Client: A loop phenylalanine stands out at this site on the target, an acyl-CoA-binding protein from Bacteroidota. My binder is a helical minibinder of 85 residues.

The target sequence is: MELQELFEQAVAGTKTLTEKPDNETLLKLYSLYKQATEGDNAESGPSNPFDFVAKFKHEAWDKLKGTSREEAMEKYIALVNVLKGQ

The starting binder is: SLKMVGKVLKIVRFTVRHVARVPGVSRRTKRRVGDLVTKILRLIKDYKKNAGDKDLQNVIIDQIITTLTQLGNVGYRVKERAKAQ

Here is the predicted structure of the unmutated complex.
């Protein structure tokens, strides 16, 4: 099965998790998803400096700069597999 | 995590500094900021106290995020009113 297909299955799989992941894990999933689908963060950050959730999301994605799309897909799939195996 | 606590404290400091620097902020708004900060600090203490209970810590984190959102809404309103002046 191709890496892209495995990644898409993992994304769909997060919607069927029986337990809600904690906020740290959700942020990791978000950041890996953005890196896998869009590559390095080229956005300037949220325009509202008091939208702290948006700021956390932007920073988490920004920290993945330099990670290839393929590596981000692999890490995303691995994280989802851990969540399912729990 | 302890990293998350540090980030929360930085956000609180950022917002308090902003509100303190804007002229003409009402006493009611300053009281609201103070109440939200007190609540966040209490939630941080409870978070640390319950290090052995992941489920409770996750609930406390959700409450911290909700309270931070409320604090951010106050900070945003203060910023927007200052721009109109």
């Amino acid at each position: 099965m191709e890496l892209q297909e495995l990644f898409e299955q993992a994304v769909a799989g997060t919607k069927t998790l029986t337990e809600k992941p904690d906020n740290e894990t959700l942020l990791k999933l978000y950041s890996l998803y953005k890196q896998a689908t869009e590559g390095d963060n080229a956005e300037s950050g949220p325009s509202n400096p008091f939208d702290f959730v948006a700021k956390f999301k932007h920073e988490a994605w920004d920290k993945l700069k330099g990670t290839s799309r393929e590596e981000a897909m692999e890490k995303y799939i691995a994280l989802v597999n851990v969540l399912k195996g729990q | 995590s302890l990293k998350m606590v540090g980030k929360v404290l930085k956000i609180v400091r950022f917002t308090v500094r902003h509100v303190a620097r804007v002229p003409g902020v009402s006493r009611r708004t300053k009281r609201r900021v103070g109440d939200l900060v007190t609540k966040i600090l209490r939630l941080i203490k409870d978070y640390k106290k319950n290090a052995g209970d992941k489920d409770l810590q996750n609930v406390i984190i959700d409450q911290i995020i909700t309270t931070l959102t409320q604090l951010g809404n106050v900070g945003y309103r203060v910023k927007e009113r200052a721009k109109a002046q």

Consultant: Every structure and outcome here reflects how a prediction model sees the interface, and none is a laboratory measurement. Each mutant is compared with the parent sequence, meaning the best design up to that point.

Client: Binder K7, on helix 1, rests against target F56, near the like charge of target K63. Binder K79, on helix 3, lies on target P49 and F50. What do K7L and K79I do?

Consultant: Predicted affinity falls. The mutant has no reliable placement on the target, so contacts cannot show which change is responsible.

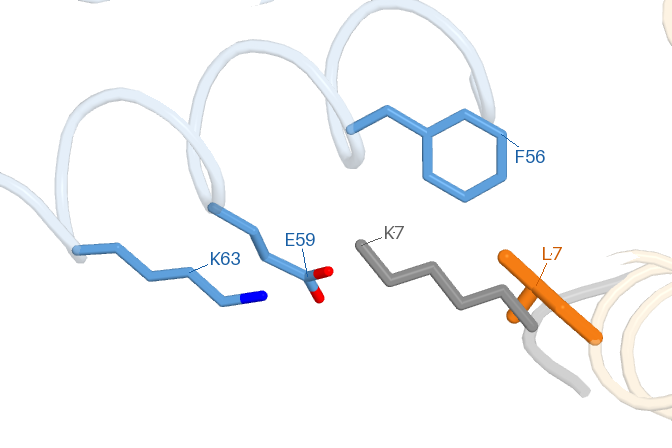
K7L beside target F56, E59 and K63, with the old side chain gray, the new one orange and target residues blue. Each close-up shows one of several predicted models, with close polar atoms joined by dashes; the description keeps to bonds found in a majority of the models.

Client: On helix 3, I65 contacts target N23, and T69 grazes target V53. How about I65G with T69I?

Consultant: That is a predicted loss, with an uncertain binding geometry. Glycine removes a side chain and tends to loosen helices, which may contribute.

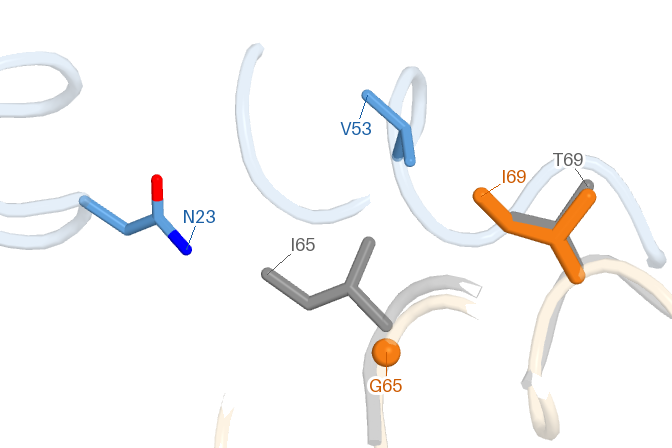
I65G and T69I with target N23 and V53.

Client: On helix 1, I11 sits against target F52 and F56, and T15 against target F50. What comes of I11L and T15I?

Consultant: Predicted affinity decreases sharply, and no dependable pose emerges. The new side chains are hydrophobic, but their shapes may fit poorly against these rings.

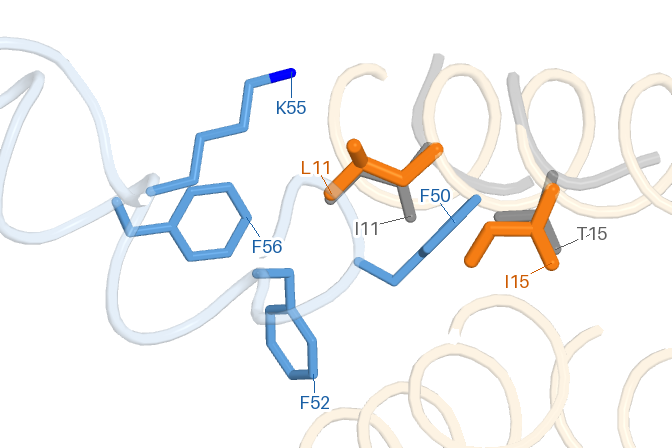
I11L and T15I among target F50, F52, K55 and F56.

Client: Binder F14 lies on target P49 and F50, while binder K49, on helix 2, has no lasting target contact. What about F14M and K49E?

Consultant: The mutant underperforms in silico and cannot be placed with confidence. Methionine may be a poor substitute for a flat ring against that loop, though the charge reversal could also matter.

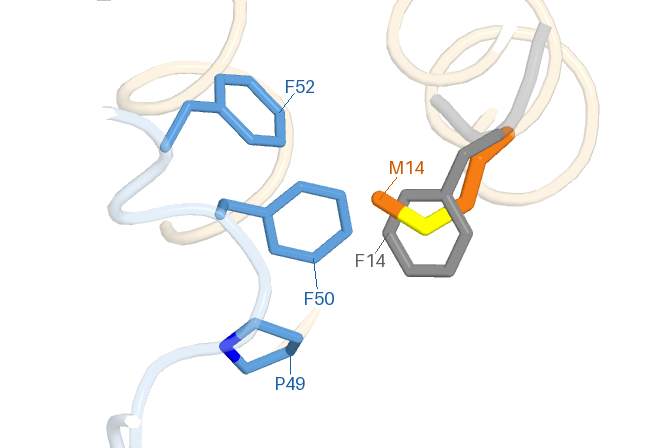
F14M near target P49, F50 and F52.

Client: Suppose K7M, at the position touching target F56, comes with D62Q, where the aspartate hydrogen-bonds to target N23.

Consultant: The pair is predicted to destabilize the complex. Its pose is unresolved, so a disturbed hydrogen bond is only one possible cause.

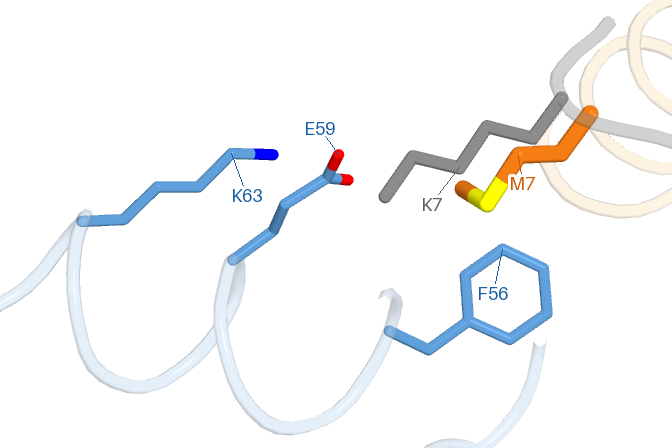
K7M alongside target F56, E59 and K63.

Client: Binder K3 makes no steady contact, and I61 only brushes target N23. How do K3E and I61M fare?

Consultant: Predicted affinity rises, and this mutant becomes the parent sequence. E3 forms a salt bridge with target K63, while M61 still just brushes N23. Binder M4 and L68 also gain contacts with target F56 and F52, respectively. Charge pairing may help seat the helices, but neither change is seen alone.

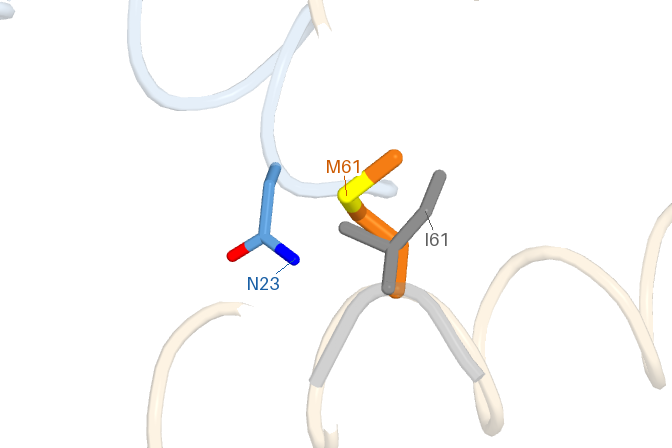
I61M next to target N23.

Client: What if F14M, facing target P49 and F50, is paired with M61L, at that light contact with target N23?

Consultant: The result is a predicted loss, without a trustworthy pose. Both mutants carrying F14M lose ground, which suggests that the ring matters.

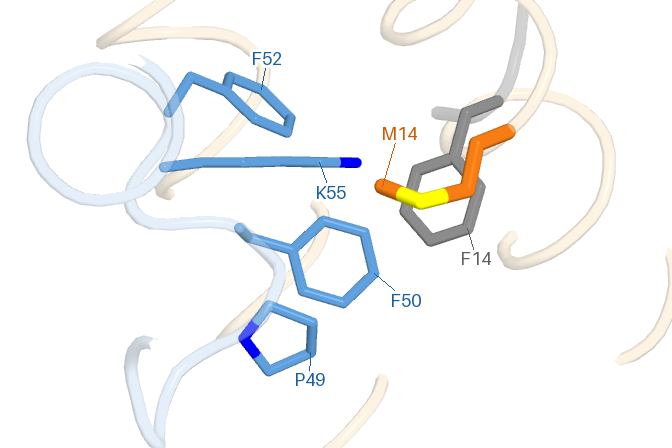
F14M with target P49, F50, F52 and K55.

Client: Binder D55, on helix 3, has no stable target contact, and K79 lies on target P49 and F50. What about D55K with K79L?

Consultant: This mutant outperforms the parent sequence in silico, and both changes carry forward. L79 keeps the loop contacts, and binder K55 grazes target E19. Leucine plausibly suits that nonpolar surface, and lysine the nearby acid. The earlier loss with K79I could reflect either isoleucine's shape or the accompanying K7L.

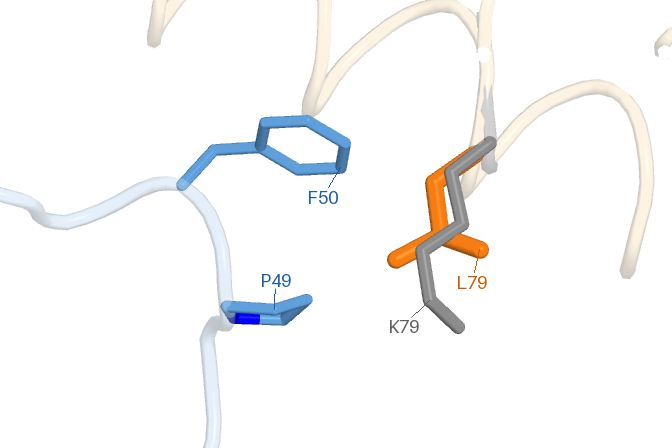
K79L against target P49 and F50.

Client: Binder S1 hydrogen-bonds to target E24 through backbone and side chain, and binder K54 forms a salt bridge with target D22. What follows from S1H and K54Y?

Consultant: Predicted affinity decreases. H1 keeps only the backbone bond, while Y54 leans on target D22 and hydrogen-bonds to its backbone. These contacts probably fail to repay the lost salt bridge and serine bond.

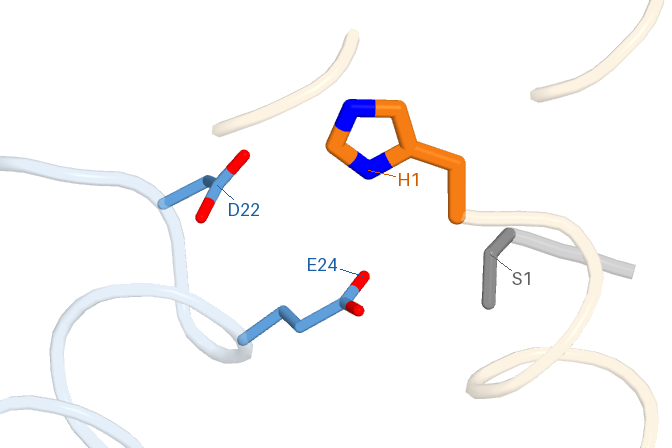
S1H near target D22 and E24.

Client: On helix 3, N58 contacts target D22, and G75 scarcely reaches target F50. How about N58Y and G75S?

Consultant: Predicted affinity is about level, so the parent sequence stays. Y58 still contacts D22, and S75 now rests on F50, but the added contact brings no evident net benefit.

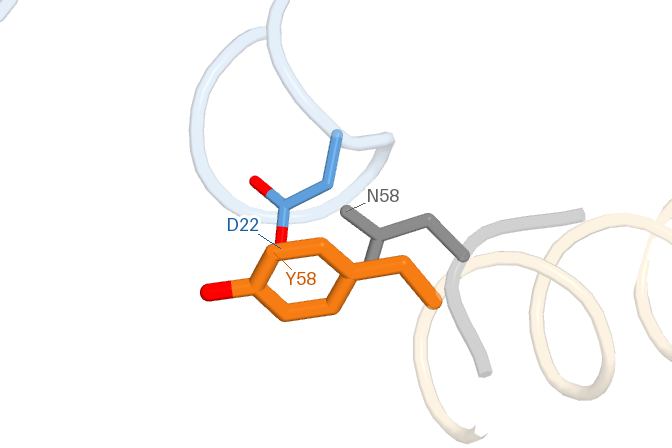
N58Y beside target D22.

Client: And S1Y with T15W, replacing the serine bonded to target E24 and the threonine on target F50?

Consultant: They bring a large predicted loss, and no convincing pose remains. Tryptophan may be too bulky beside F50, although the serine's hydroxyl is gone as well.

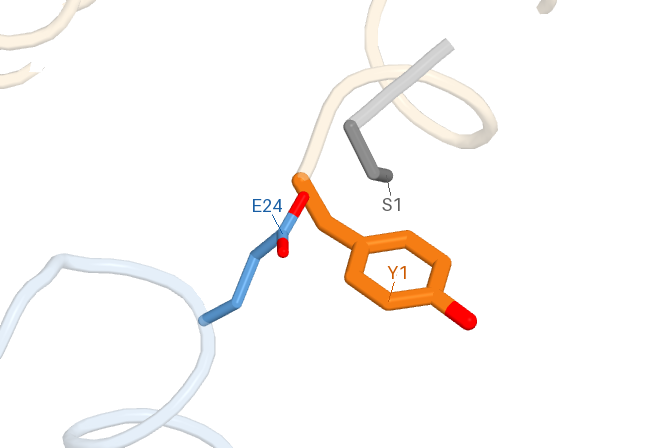
S1Y near target E24, with the mutant laid onto the parent sequence's pose.

Client: Binder T15 meets target F50, and L68 meets target F52. What do T15Y and L68M give?

Consultant: Predicted affinity falls steeply. Y15 reaches both F50 and F52, and M68 stays on F52, but binder Y76 loses its contact with F50. Every larger residue at position 15 accompanies a large loss, which suggests crowding, though each comes with another change.

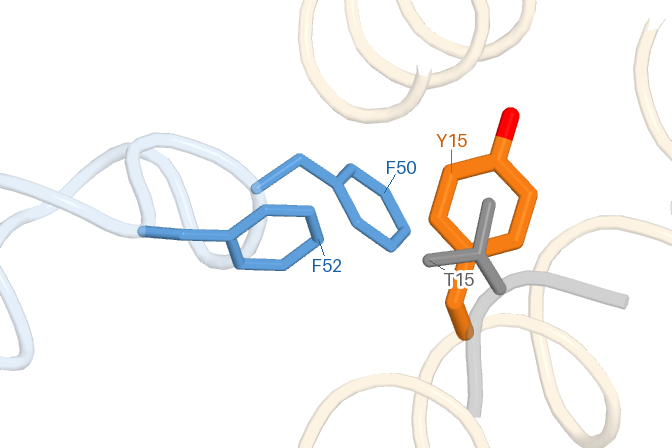
T15Y with target F50 and F52.

Client: Binder N73 lacks a consistent contact, and G75 just grazes target F50. What about N73D and G75A?

Consultant: The mutant roughly ties in silico and is not kept. D73 remains uninvolved, and A75 settles on F50, while binder Y76 loses target F50 and L79 loses target P49. The new contact may simply offset the old ones.

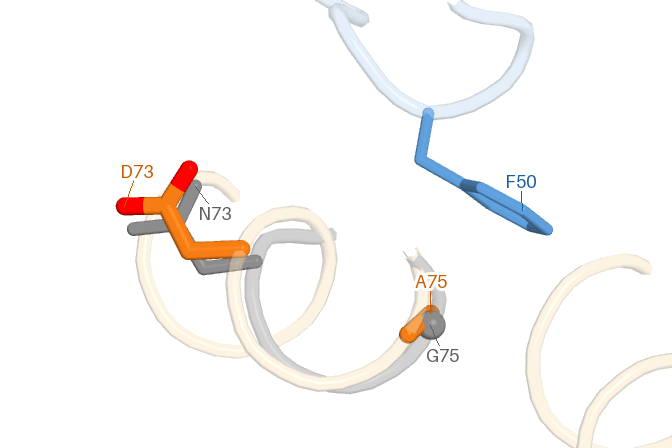
G75A and N73D with target F50.

Client: In this parent sequence, F14 touches target F50, and Y76 touches target N48 and F50. How do F14L and Y76Q do?

Consultant: Together they are predicted to destabilize the complex. Q76 keeps both neighbors, but L14 has no steady hold on the target. That again points to a need for a ring at position 14, though losing the tyrosine may contribute.

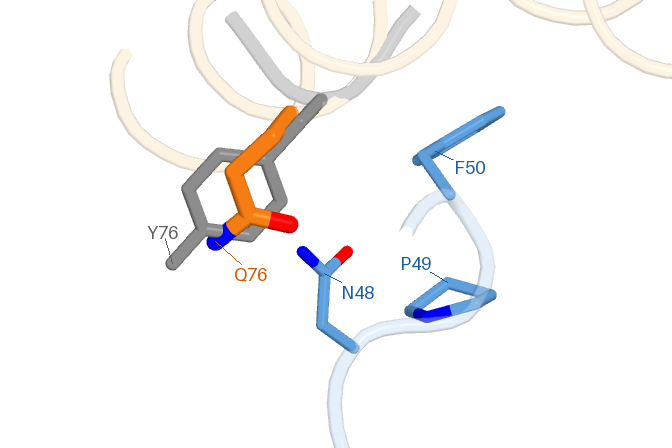
Y76Q beside target N48, P49 and F50.

Client: Binder H18 lies against target F50, which G75 touches only lightly. What happens with H18F and G75Y?

Consultant: The mutant underperforms by a wide margin in silico, and its placement is uncertain. Serine and alanine appear tolerated at position 75, so tyrosine may overfill the space, but H18F could be responsible too.

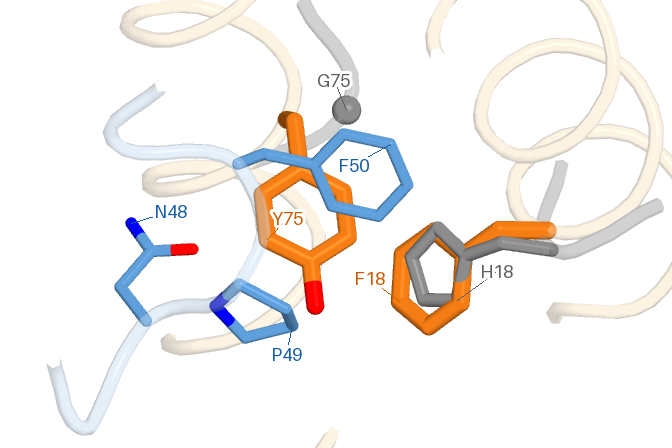
G75Y and H18F around target N48, P49 and F50.

Client: Binder K7 sits on target F56 near target K63, and I11 on target F52 and F56. What about K7R with I11A?

Consultant: Predicted affinity increases greatly, making this the new parent sequence. R7 forms a salt bridge with target E24 and lies along target L27 and F56, though still near K63. A11 retains both ring contacts. Binder S1 trades its backbone bond to E24 for packing, and binder E3 now sits near that like charge. Arginine's reach and alanine's small size may let helix 1 fit more closely, but their contributions cannot be separated.

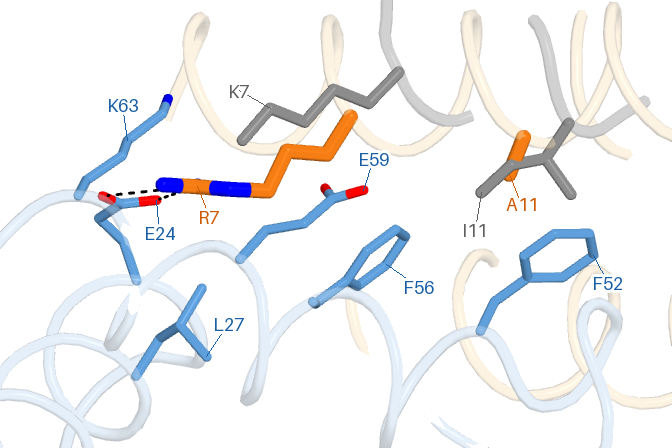
K7R and I11A among target E24, L27, F52, F56, E59 and K63.

Client: Binder F14 now touches target P49, F50 and F52, and N58 touches target D22. What do F14Y and N58E do?

Consultant: Predicted affinity is essentially unchanged, and neither is carried forward. Y14 preserves the ring's contacts. E58 hydrogen-bonds to the backbone and side chain of target N23, but lies against the negative D22, so attraction and repulsion may cancel.

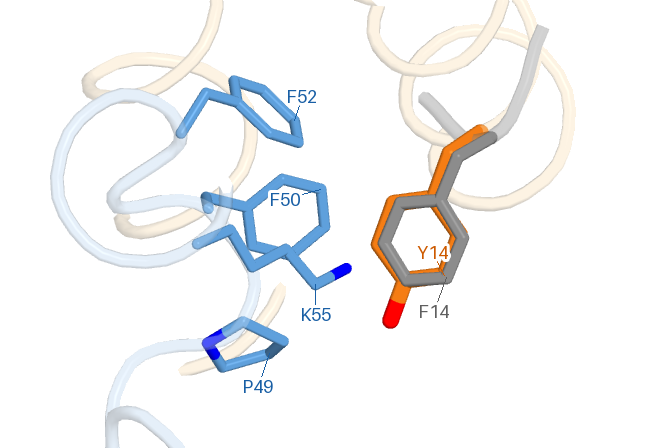
F14Y against target P49, F50, F52 and K55.

Client: And if F14Y, on that same patch, comes with L68R, where leucine contacts target F52 and F56?

Consultant: That is a large predicted loss. Y14 loses F52, and R68 keeps F52 but loses F56. Binder R7 switches its salt bridge from target E24 to target E59, S1 stops packing against E24, and binder I65 picks up target N23. Since F14Y appears tolerated alongside N58E, the likelier cause is a charge placed against the aromatic patch.

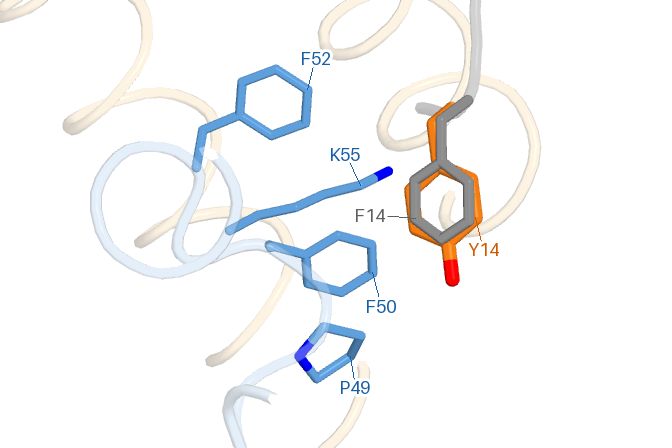
F14Y shown with target P49, F50, F52 and K55.

Client: Which design comes out best overall?

Consultant: The one carrying K3E, K7R, I11A, D55K, I61M and K79L. It far outperforms the start in silico, and its interface is modelled with confidence.

Its sequence is: SLEMVGRVLKAVRFTVRHVARVPGVSRRTKRRVGDLVTKILRLIKDYKKNAGDKKLQNVIMDQIITTLTQLGNVGYRVLERAKAQ

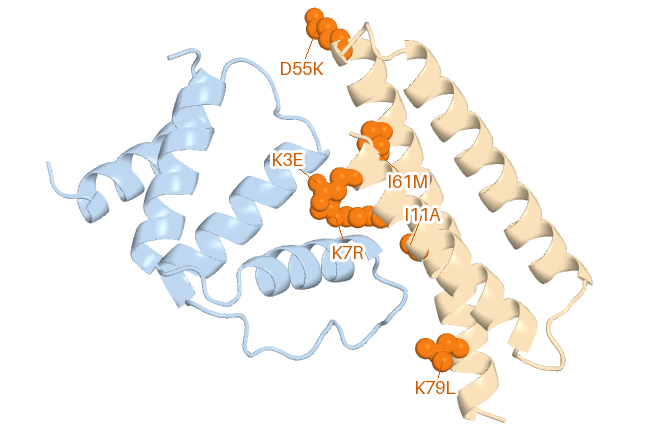
The whole final complex, with the target pale blue, the binder pale orange and side chains that differ from the start as orange spheres.

Client: So what does this target want from a binder?

Consultant: The predictions favor a closely fitted, mostly nonpolar surface over target F50, F52 and F56. On the binder, that means an aromatic ring at 14, a small residue at 11 together with arginine at 7, and leucines at 68 and 79, with T15, H18 and Y76 surrounding target F50.

Around the edge, they favor polar partners: binder R7 and S1 for target E24, and binder D62 for target K20 and N23. Binder M4 and M61 add packing against N23. The salt bridge from binder E3 to target K63 is absent from the final interface, so it seems dispensable.

They disfavor bulk at binder position 15, a nonaromatic residue at 14, arginine at 68, and the pairing of phenylalanine at 18 with tyrosine at 75. Because the changes come in pairs, each preference for a single position remains an inference.